Changing a nanobody against UPF0235 protein Mhar_0009

The target is UPF0235 protein Mhar_0009 from Methanotrichaceae.

Target sequence: MISPEDAREAIDPHPQGVLIRFEVAPGSSRLLVPSGYNPWRKALEAKLTERAERGRANQQLESAVAEIFGIPSHRVQVASGTKSYRKAVIVLGVGPEEAARRLAAGGLPAP

Starting nanobody, numbered sequentially along the chain: QVQLVESGGGLVQAGGSLRLSCAASGITFSDSNMAWYRQDPGKQRALVARISIDDNIYYDDSVKGRFTISRDNAKNTVHLQMNSLKPEDTAVYYCNALDDDTPEMYWGQGTQVTVSS

Folding the sequences together gives this model.
Amino acid sequence: MISPEDAREAIDPHPQGVLIRFEVAPGSSRLLVPSGYNPWRKALEAKLTERAERGRANQQLESAVAEIFGIPSHRVQVASGTKSYRKAVIVLGVGPEEAARRLAAGGLPAP
Amino acid sequence: QVQLVESGGGLVQAGGSLRLSCAASGITFSDSNMAWYRQDPGKQRALVARISIDDNIYYDDSVKGRFTISRDNAKNTVHLQMNSLKPEDTAVYYCNALDDDTPEMYWGQGTQVTVSS
């Protein structure tokens, strides 16, 4: 489980939303977003079942994050780290404090 | 030092067109995710369009079908073709770059677009 404080450390404000740092493990046996927190890089960890080929892992990350926030997937974009396991993700329509709470809840909708 | 310089703004009548350009220097342009934002007085900047290093494109719902973002990696430029302009498109438009390897974000100084009715 990730604390809201740890999740907040992976989040920067962005116009109309937030920028969230992720460190992804593609080709995992199960999908888990977030799967942990890396305090060295101040990034959330994520396990993805899609392989790291040509945007498939990125699309899976975008969809999983969109589900956490209850928003359409086109409002979530991998904005940095397109070909890297270290990614930054833009989420539109949410503030940093709400983003931290939702990410810490492990995909459960906020009340 | 990274520099983003916008051009192509100006005054145009409703229904008209403008083409914004942003020239980038001091970065590896092909590794930069590029975007256009707009700012209305008293409001925060709002994303208009984004084009990734892999040419994935996003548009805000208010500009879909009217605006087209494109990039030219040979000339280190990103463009916003703005067609069917409306008075509500009036804003300062900013070029934005986000490096794909290190998530450093860079901004231009902005270019004014004014659409008269």

All structures and binding effects described here come from computation, not measurement.

The first step is Pro103Ile, in the binder's CDR3 loop, where proline only grazes the target's Ser80 and Ala88. Computed binding goes up sharply, and this design becomes the baseline. Isoleucine lies against target Leu19, Arg21, Arg86, Lys87 and Ala88, all on strands. Arginine and lysine have long hydrocarbon stems, so this patch probably welcomes a nonpolar side chain despite its charges. Binder Asp101 also gains a salt bridge to target Arg86.

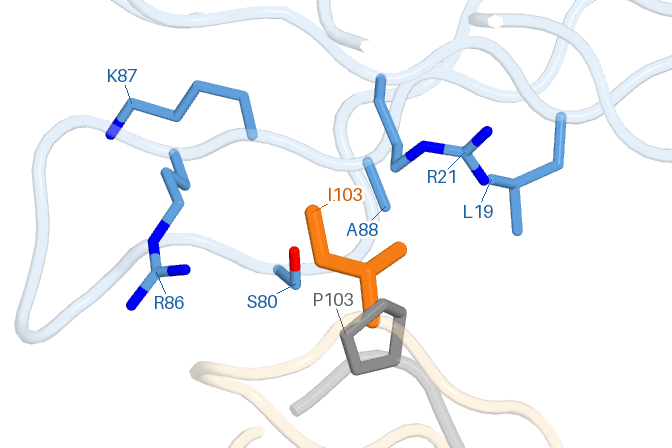
Pro103Ile, old side chain gray and new orange, with target Leu19, Arg21, Arg86 and Ala88 in blue. Only one of the repeated predictions is pictured each time, with dashes for its possible hydrogen bonds; some don't hold up in repeat predictions, and the text doesn't count them.

Ile103Phe puts an aromatic ring on that same strand patch. The variant ranks lower than the baseline. Phenylalanine trades target Leu19 for Ser80, and framework contacts with target His14 and Gln16 rearrange. The bulkier ring may shift how the binder sits.

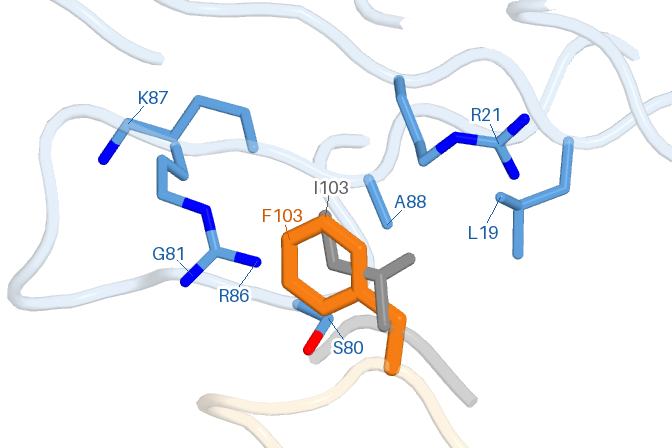
Ile103Phe among target Leu19, Arg21, Ser80, Arg86 and Ala88.

Asp100Leu replaces a CDR3 aspartate that hydrogen-bonds to the target's loop backbone at Gly81, Thr82 and Lys83. Predicted binding is much weaker, and no reliable binding arrangement emerges. Leucine is similar in shape but has no side-chain oxygens, so the missing hydrogen bonds are a likely cause.

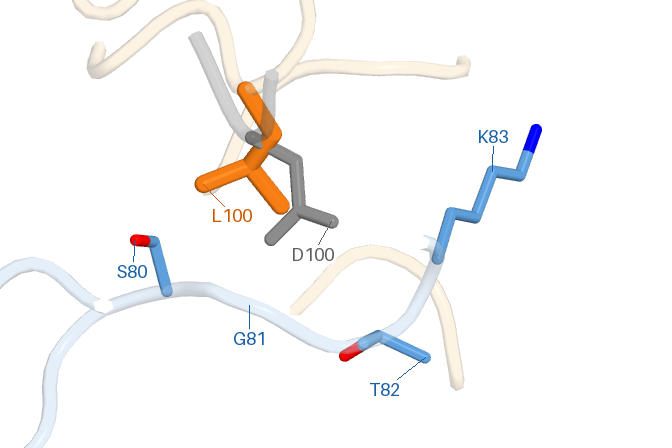
Asp100Leu laid onto the baseline's pose, beside target Ser80 through Lys83.

Ile103Lys introduces a positive charge where isoleucine touches target Leu19, Arg21 and Arg86. The calculation disfavors it. The binder docks differently, with its lysine against target His14, Leu19 and Ala79, perhaps because the basic patch repels it.

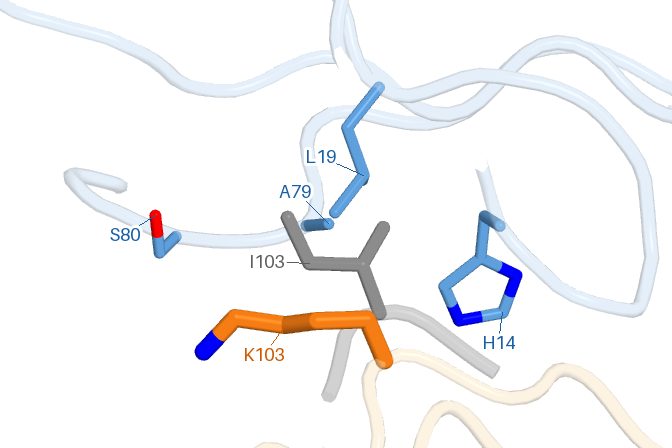
Ile103Lys with the old binder laid onto the new pose, near target His14, Leu19 and Ala79.

Asp100Gln offers a longer, neutral amide to the target backbone that aspartate holds at Gly81 through Lys83. Computed binding drops steeply, and the binder cannot be placed with confidence. Polarity alone seems insufficient here, and aspartate's short reach, its charge or both may matter.

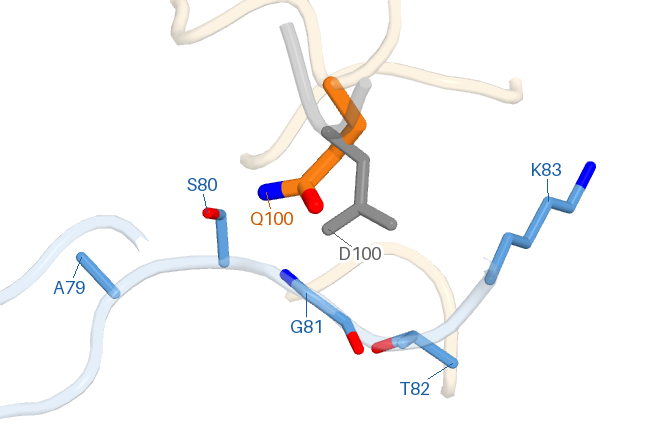
Asp100Gln laid onto the baseline's pose, beside target Ala79 through Lys83.

Leu98Gln alters a CDR3 leucine resting on target Ala79 and Ser80. This is predicted to be highly damaging. There is no dependable structure to inspect, but a polar amide is plausibly costly to bury where leucine makes nonpolar contact.

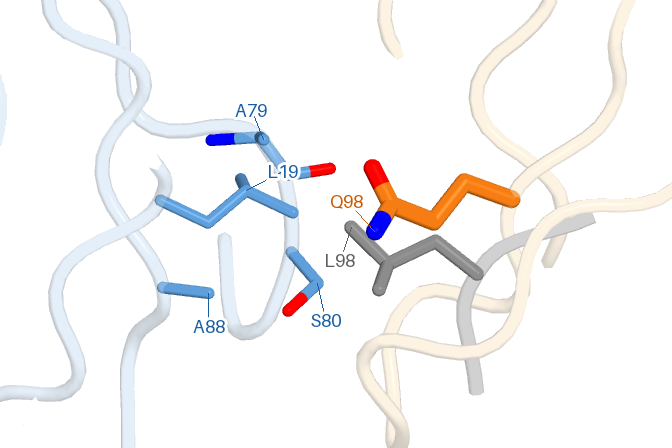
Leu98Gln near target Leu19, Ala79, Ser80 and Ala88.

Glu104Arg reverses the charge of a CDR3 residue with no persistent target contact. Predicted binding is stronger, and the change joins Pro103Ile in the baseline. Arginine makes no lasting contact either, although binder Asn33 and Arg50 now touch target Ser80 and Ala79, respectively. Direct contacts do not explain the gain.

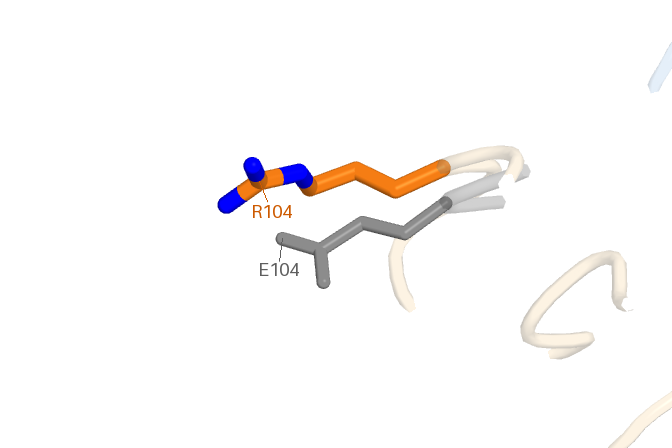
Glu104Arg, with no target residue near enough to draw.

Leu98Tyr places a ring where leucine now sits against target Ala79 and Ala88. It ranks far lower, and its placement on the target is uncertain. The space beside these alanines may be too tight for tyrosine.

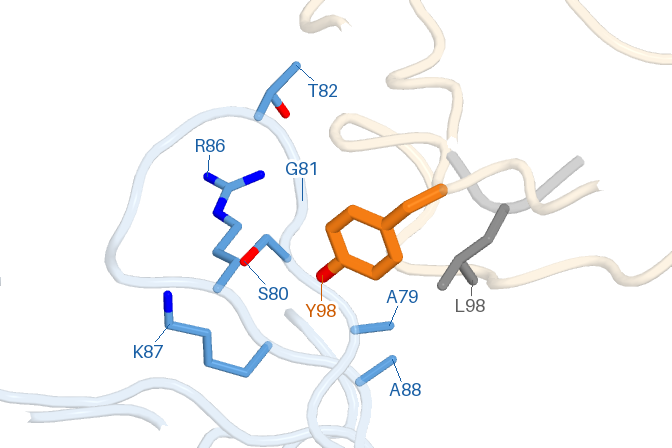
Leu98Tyr near target Ala79, Ser80, Arg86 and Ala88.

Ile103Phe returns, now with Arg104 beside it in the binder, replacing an isoleucine that touches target Leu19, Arg21, Arg86 and Ala88. Computed binding is essentially unchanged, and the baseline keeps isoleucine. The ring again leaves target Leu19 and reaches Ser80, so that trade cannot alone explain its earlier result. A change's effect can depend on the surrounding design.

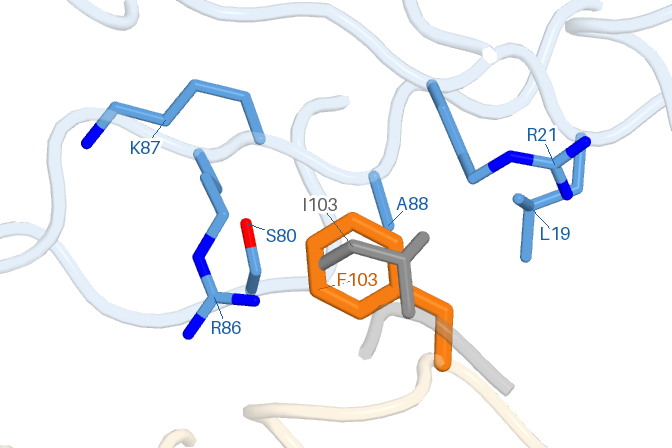
Ile103Phe beside target Leu19, Arg21, Ser80, Arg86 and Lys87.

Asp100Ser+Ile103Thr puts small hydroxyl side chains in place of the aspartate bonded to target Gly81 and the isoleucine on the strand patch. The pair is strongly disfavored by the calculation. The binder shifts position, its serine touching target Ser80 and its threonine meeting target Leu19 and His14. Either change, or both, could be responsible.

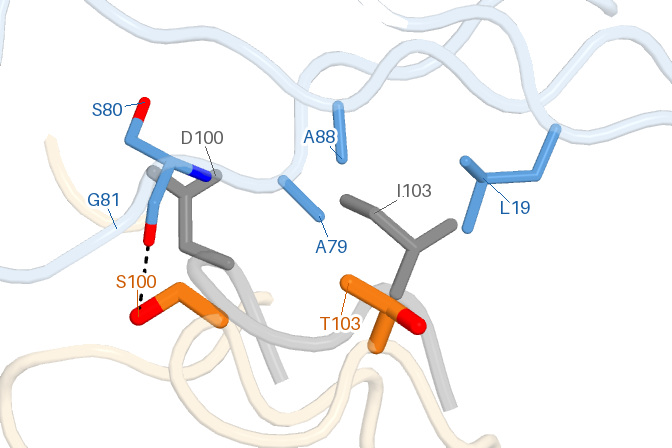
Asp100Ser+Ile103Thr with the old binder laid onto the new pose, near target Leu19, Ser80 and Gly81.

Ser52Thr+Ile103Leu changes a CDR2 serine with no stable contact and the isoleucine on target Leu19, Arg21, Arg86 and Ala88. The pair is predicted to be advantageous, and both changes enter the baseline. Leucine exchanges target Leu19 for Lys87, while threonine only brushes target Ala79 through Gly81. Leucine's branching may suit the patch, but neither change is tested alone, so the credit cannot be divided.

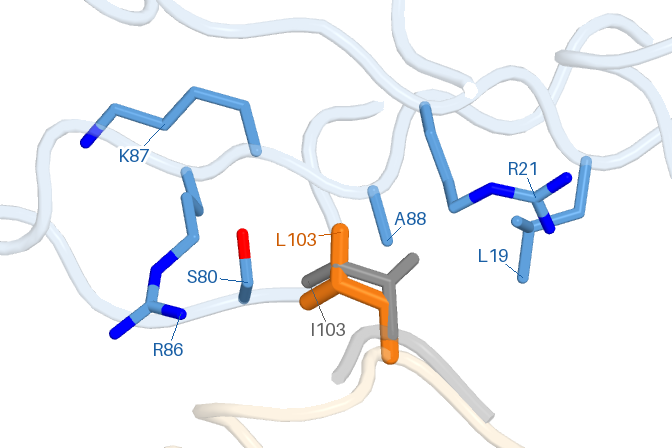
Ile103Leu among target Leu19, Arg21, Arg86, Lys87 and Ala88.

Arg50Lys swaps a CDR2 arginine that hydrogen-bonds to target Gln77 and leans on Ala79. Computed binding goes down a long way. Lysine keeps the hydrogen bond but leaves the alanine, and binder Asp54 loses contacts with target Gly81 and the Thr82 backbone while gaining a salt bridge to target Lys83. Arginine's broad, flat tip probably supplies a fit that charge alone cannot.

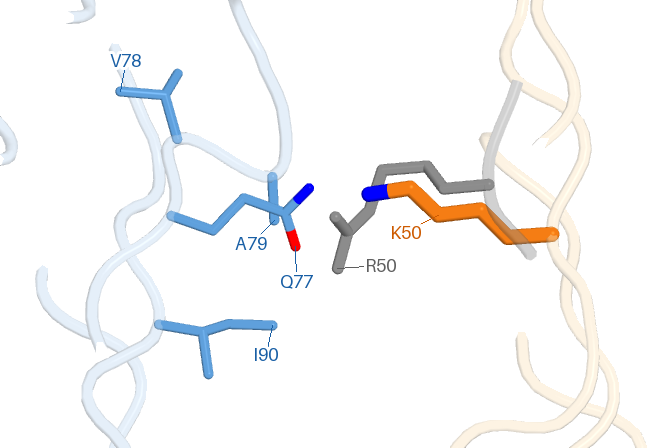
Arg50Lys beside target Gln77, Val78, Ala79 and Ile90.

Asp54Asn neutralizes a CDR2 aspartate that touches target Gly81 and hydrogen-bonds to Thr82. The result is weaker predicted binding. Asparagine keeps the hydrogen bonds but not the glycine contact. The negative charge may also help, given the target's nearby Lys83.

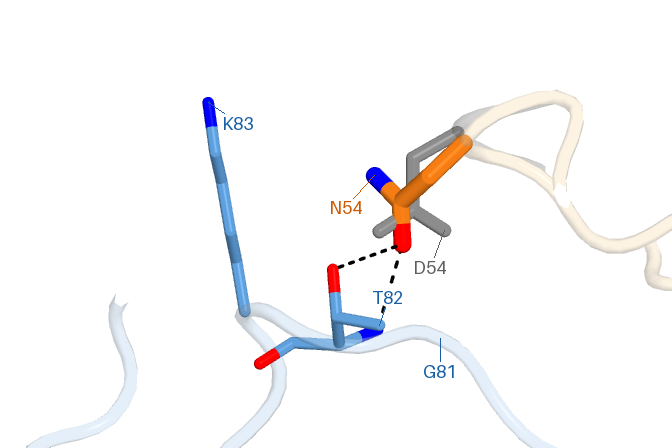
Asp54Asn beside target Gly81, Thr82 and Lys83.

Leu98Val shortens the side chain lying on target Ala79, Ser80 and Ala88. This variant ranks far below the baseline. Valine scarcely reaches the alanines. Together with glutamine and tyrosine, it suggests that this site needs both leucine's size and its nonpolar character.

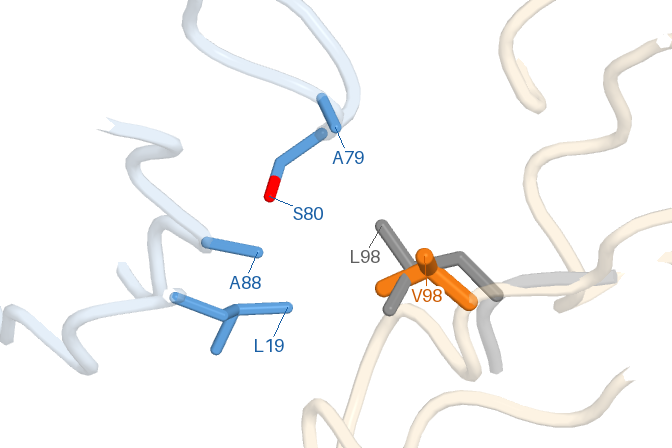
Leu98Val near target Leu19, Ala79, Ser80 and Ala88.

Asp101Asn removes the charge from the CDR3 partner in the salt bridge with target Arg86. It is predicted to be tolerated, ranking about level, and the baseline stays as it is. The new residue hydrogen-bonds to that arginine through its own backbone. The salt bridge may add little, or the new bond may compensate.

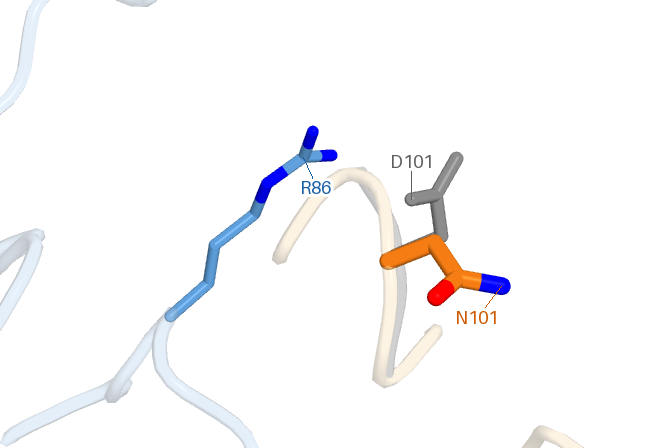
Asp101Asn beside target Arg86.

Leu103Phe+Met105Phe enlarges the leucine on the strand patch and a CDR3 methionine resting on target His14 and Leu19. Predicted binding becomes far weaker. Both rings keep their predecessors' partners, but binder Leu98 loses target Ala88, which hints at crowding. Phenylalanine at 103 has been neutral or less harmful before, casting suspicion on Met105Phe or the combination, though this step cannot separate them.

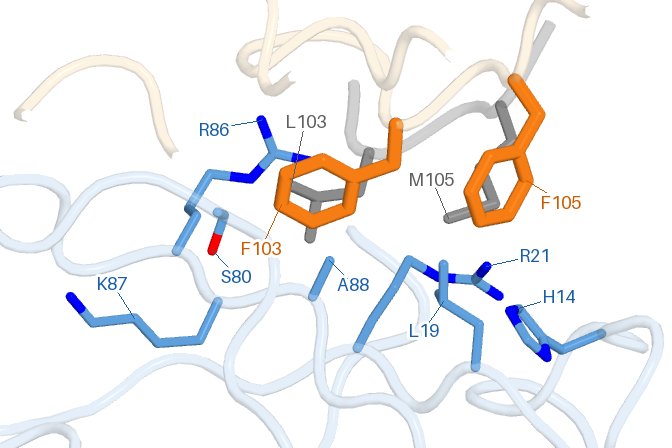
Leu103Phe+Met105Phe among target His14, Leu19, Arg21, Arg86 and Ala88.

Asp100Gly+Asp101Asn replaces the aspartates that engage target Gly81 and Arg86. The calculation heavily disfavors the pair. Asparagine again bonds to target Arg86 through its backbone, while glycine merely skims that residue and the bond to target Gly81 disappears. Since Asp101Asn alone is neutral, Asp100Gly is the likelier cause.

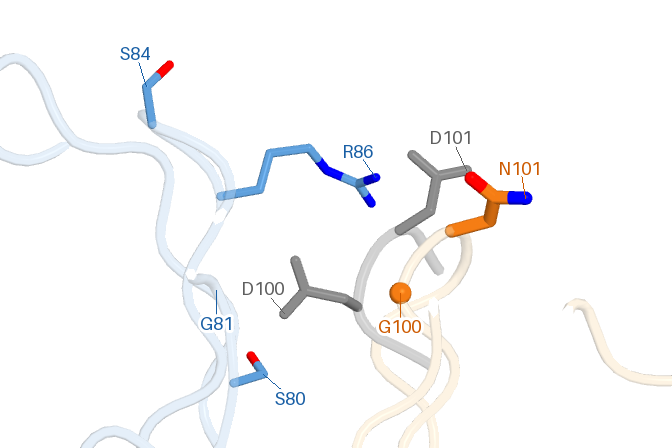
Asp100Gly+Asp101Asn near target Ser80, Gly81, Ser84 and Arg86.

Asp100His sets a polar ring where aspartate bonds to the backbone of target Gly81. Computed binding falls sharply. Histidine hydrogen-bonds to target Ser84 instead, and binder Arg104 forms a salt bridge with target Asp12 while approaching the like-charged Arg21. These new contacts apparently do not replace aspartate's hold on the loop.

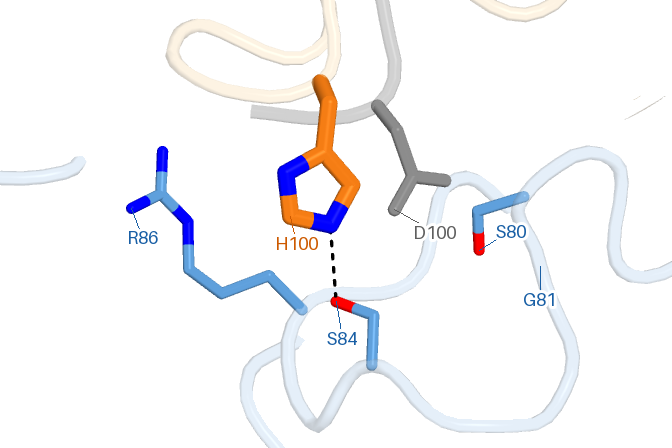
Asp100His near target Ser80, Gly81, Ser84 and Arg86.

The best design overall carries Ser52Thr+Pro103Leu+Glu104Arg. Its predicted binding is far stronger than that of the starting nanobody, and its interface is modelled with confidence.

Final sequence: QVQLVESGGGLVQAGGSLRLSCAASGITFSDSNMAWYRQDPGKQRALVARITIDDNIYYDDSVKGRFTISRDNAKNTVHLQMNSLKPEDTAVYYCNALDDDTLRMYWGQGTQVTVSS

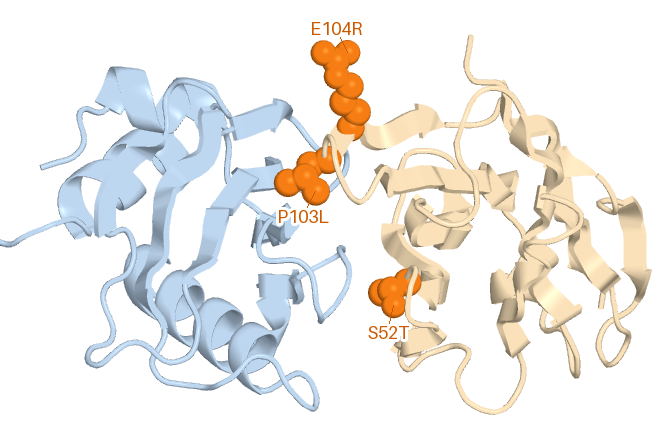
The whole final complex, target pale blue and binder pale orange, with side chains that differ from the start as orange spheres.

For this target, the predictions favor a medium-sized aliphatic side chain, leucine or isoleucine, at binder position 103, covering the strands around target Arg21, Arg86 and Ala88. They favor leucine at 98 against target Ala79 and Ala88, aspartates at 54 and 100 along the target's Gly81 and Thr82 loop, and arginine at 50 reaching target Gln77 and Ala79. Binder Met105 and the unchanged framework residues Tyr37, Arg45, Leu47 and Trp107 hold the target loop from His14 to Gln16. Arginine is preferred to glutamate at binder position 104 for no clear structural reason, and position 101 accepts aspartate or asparagine.

The calculations argue against replacing the binder's Asp100, making its Leu98 smaller, aromatic or polar, neutralizing its Asp54, placing lysine at 50 or 103, or putting phenylalanine at both 103 and 105. They favor short acidic side chains on the target's loop and closely fitted nonpolar ones on its strands.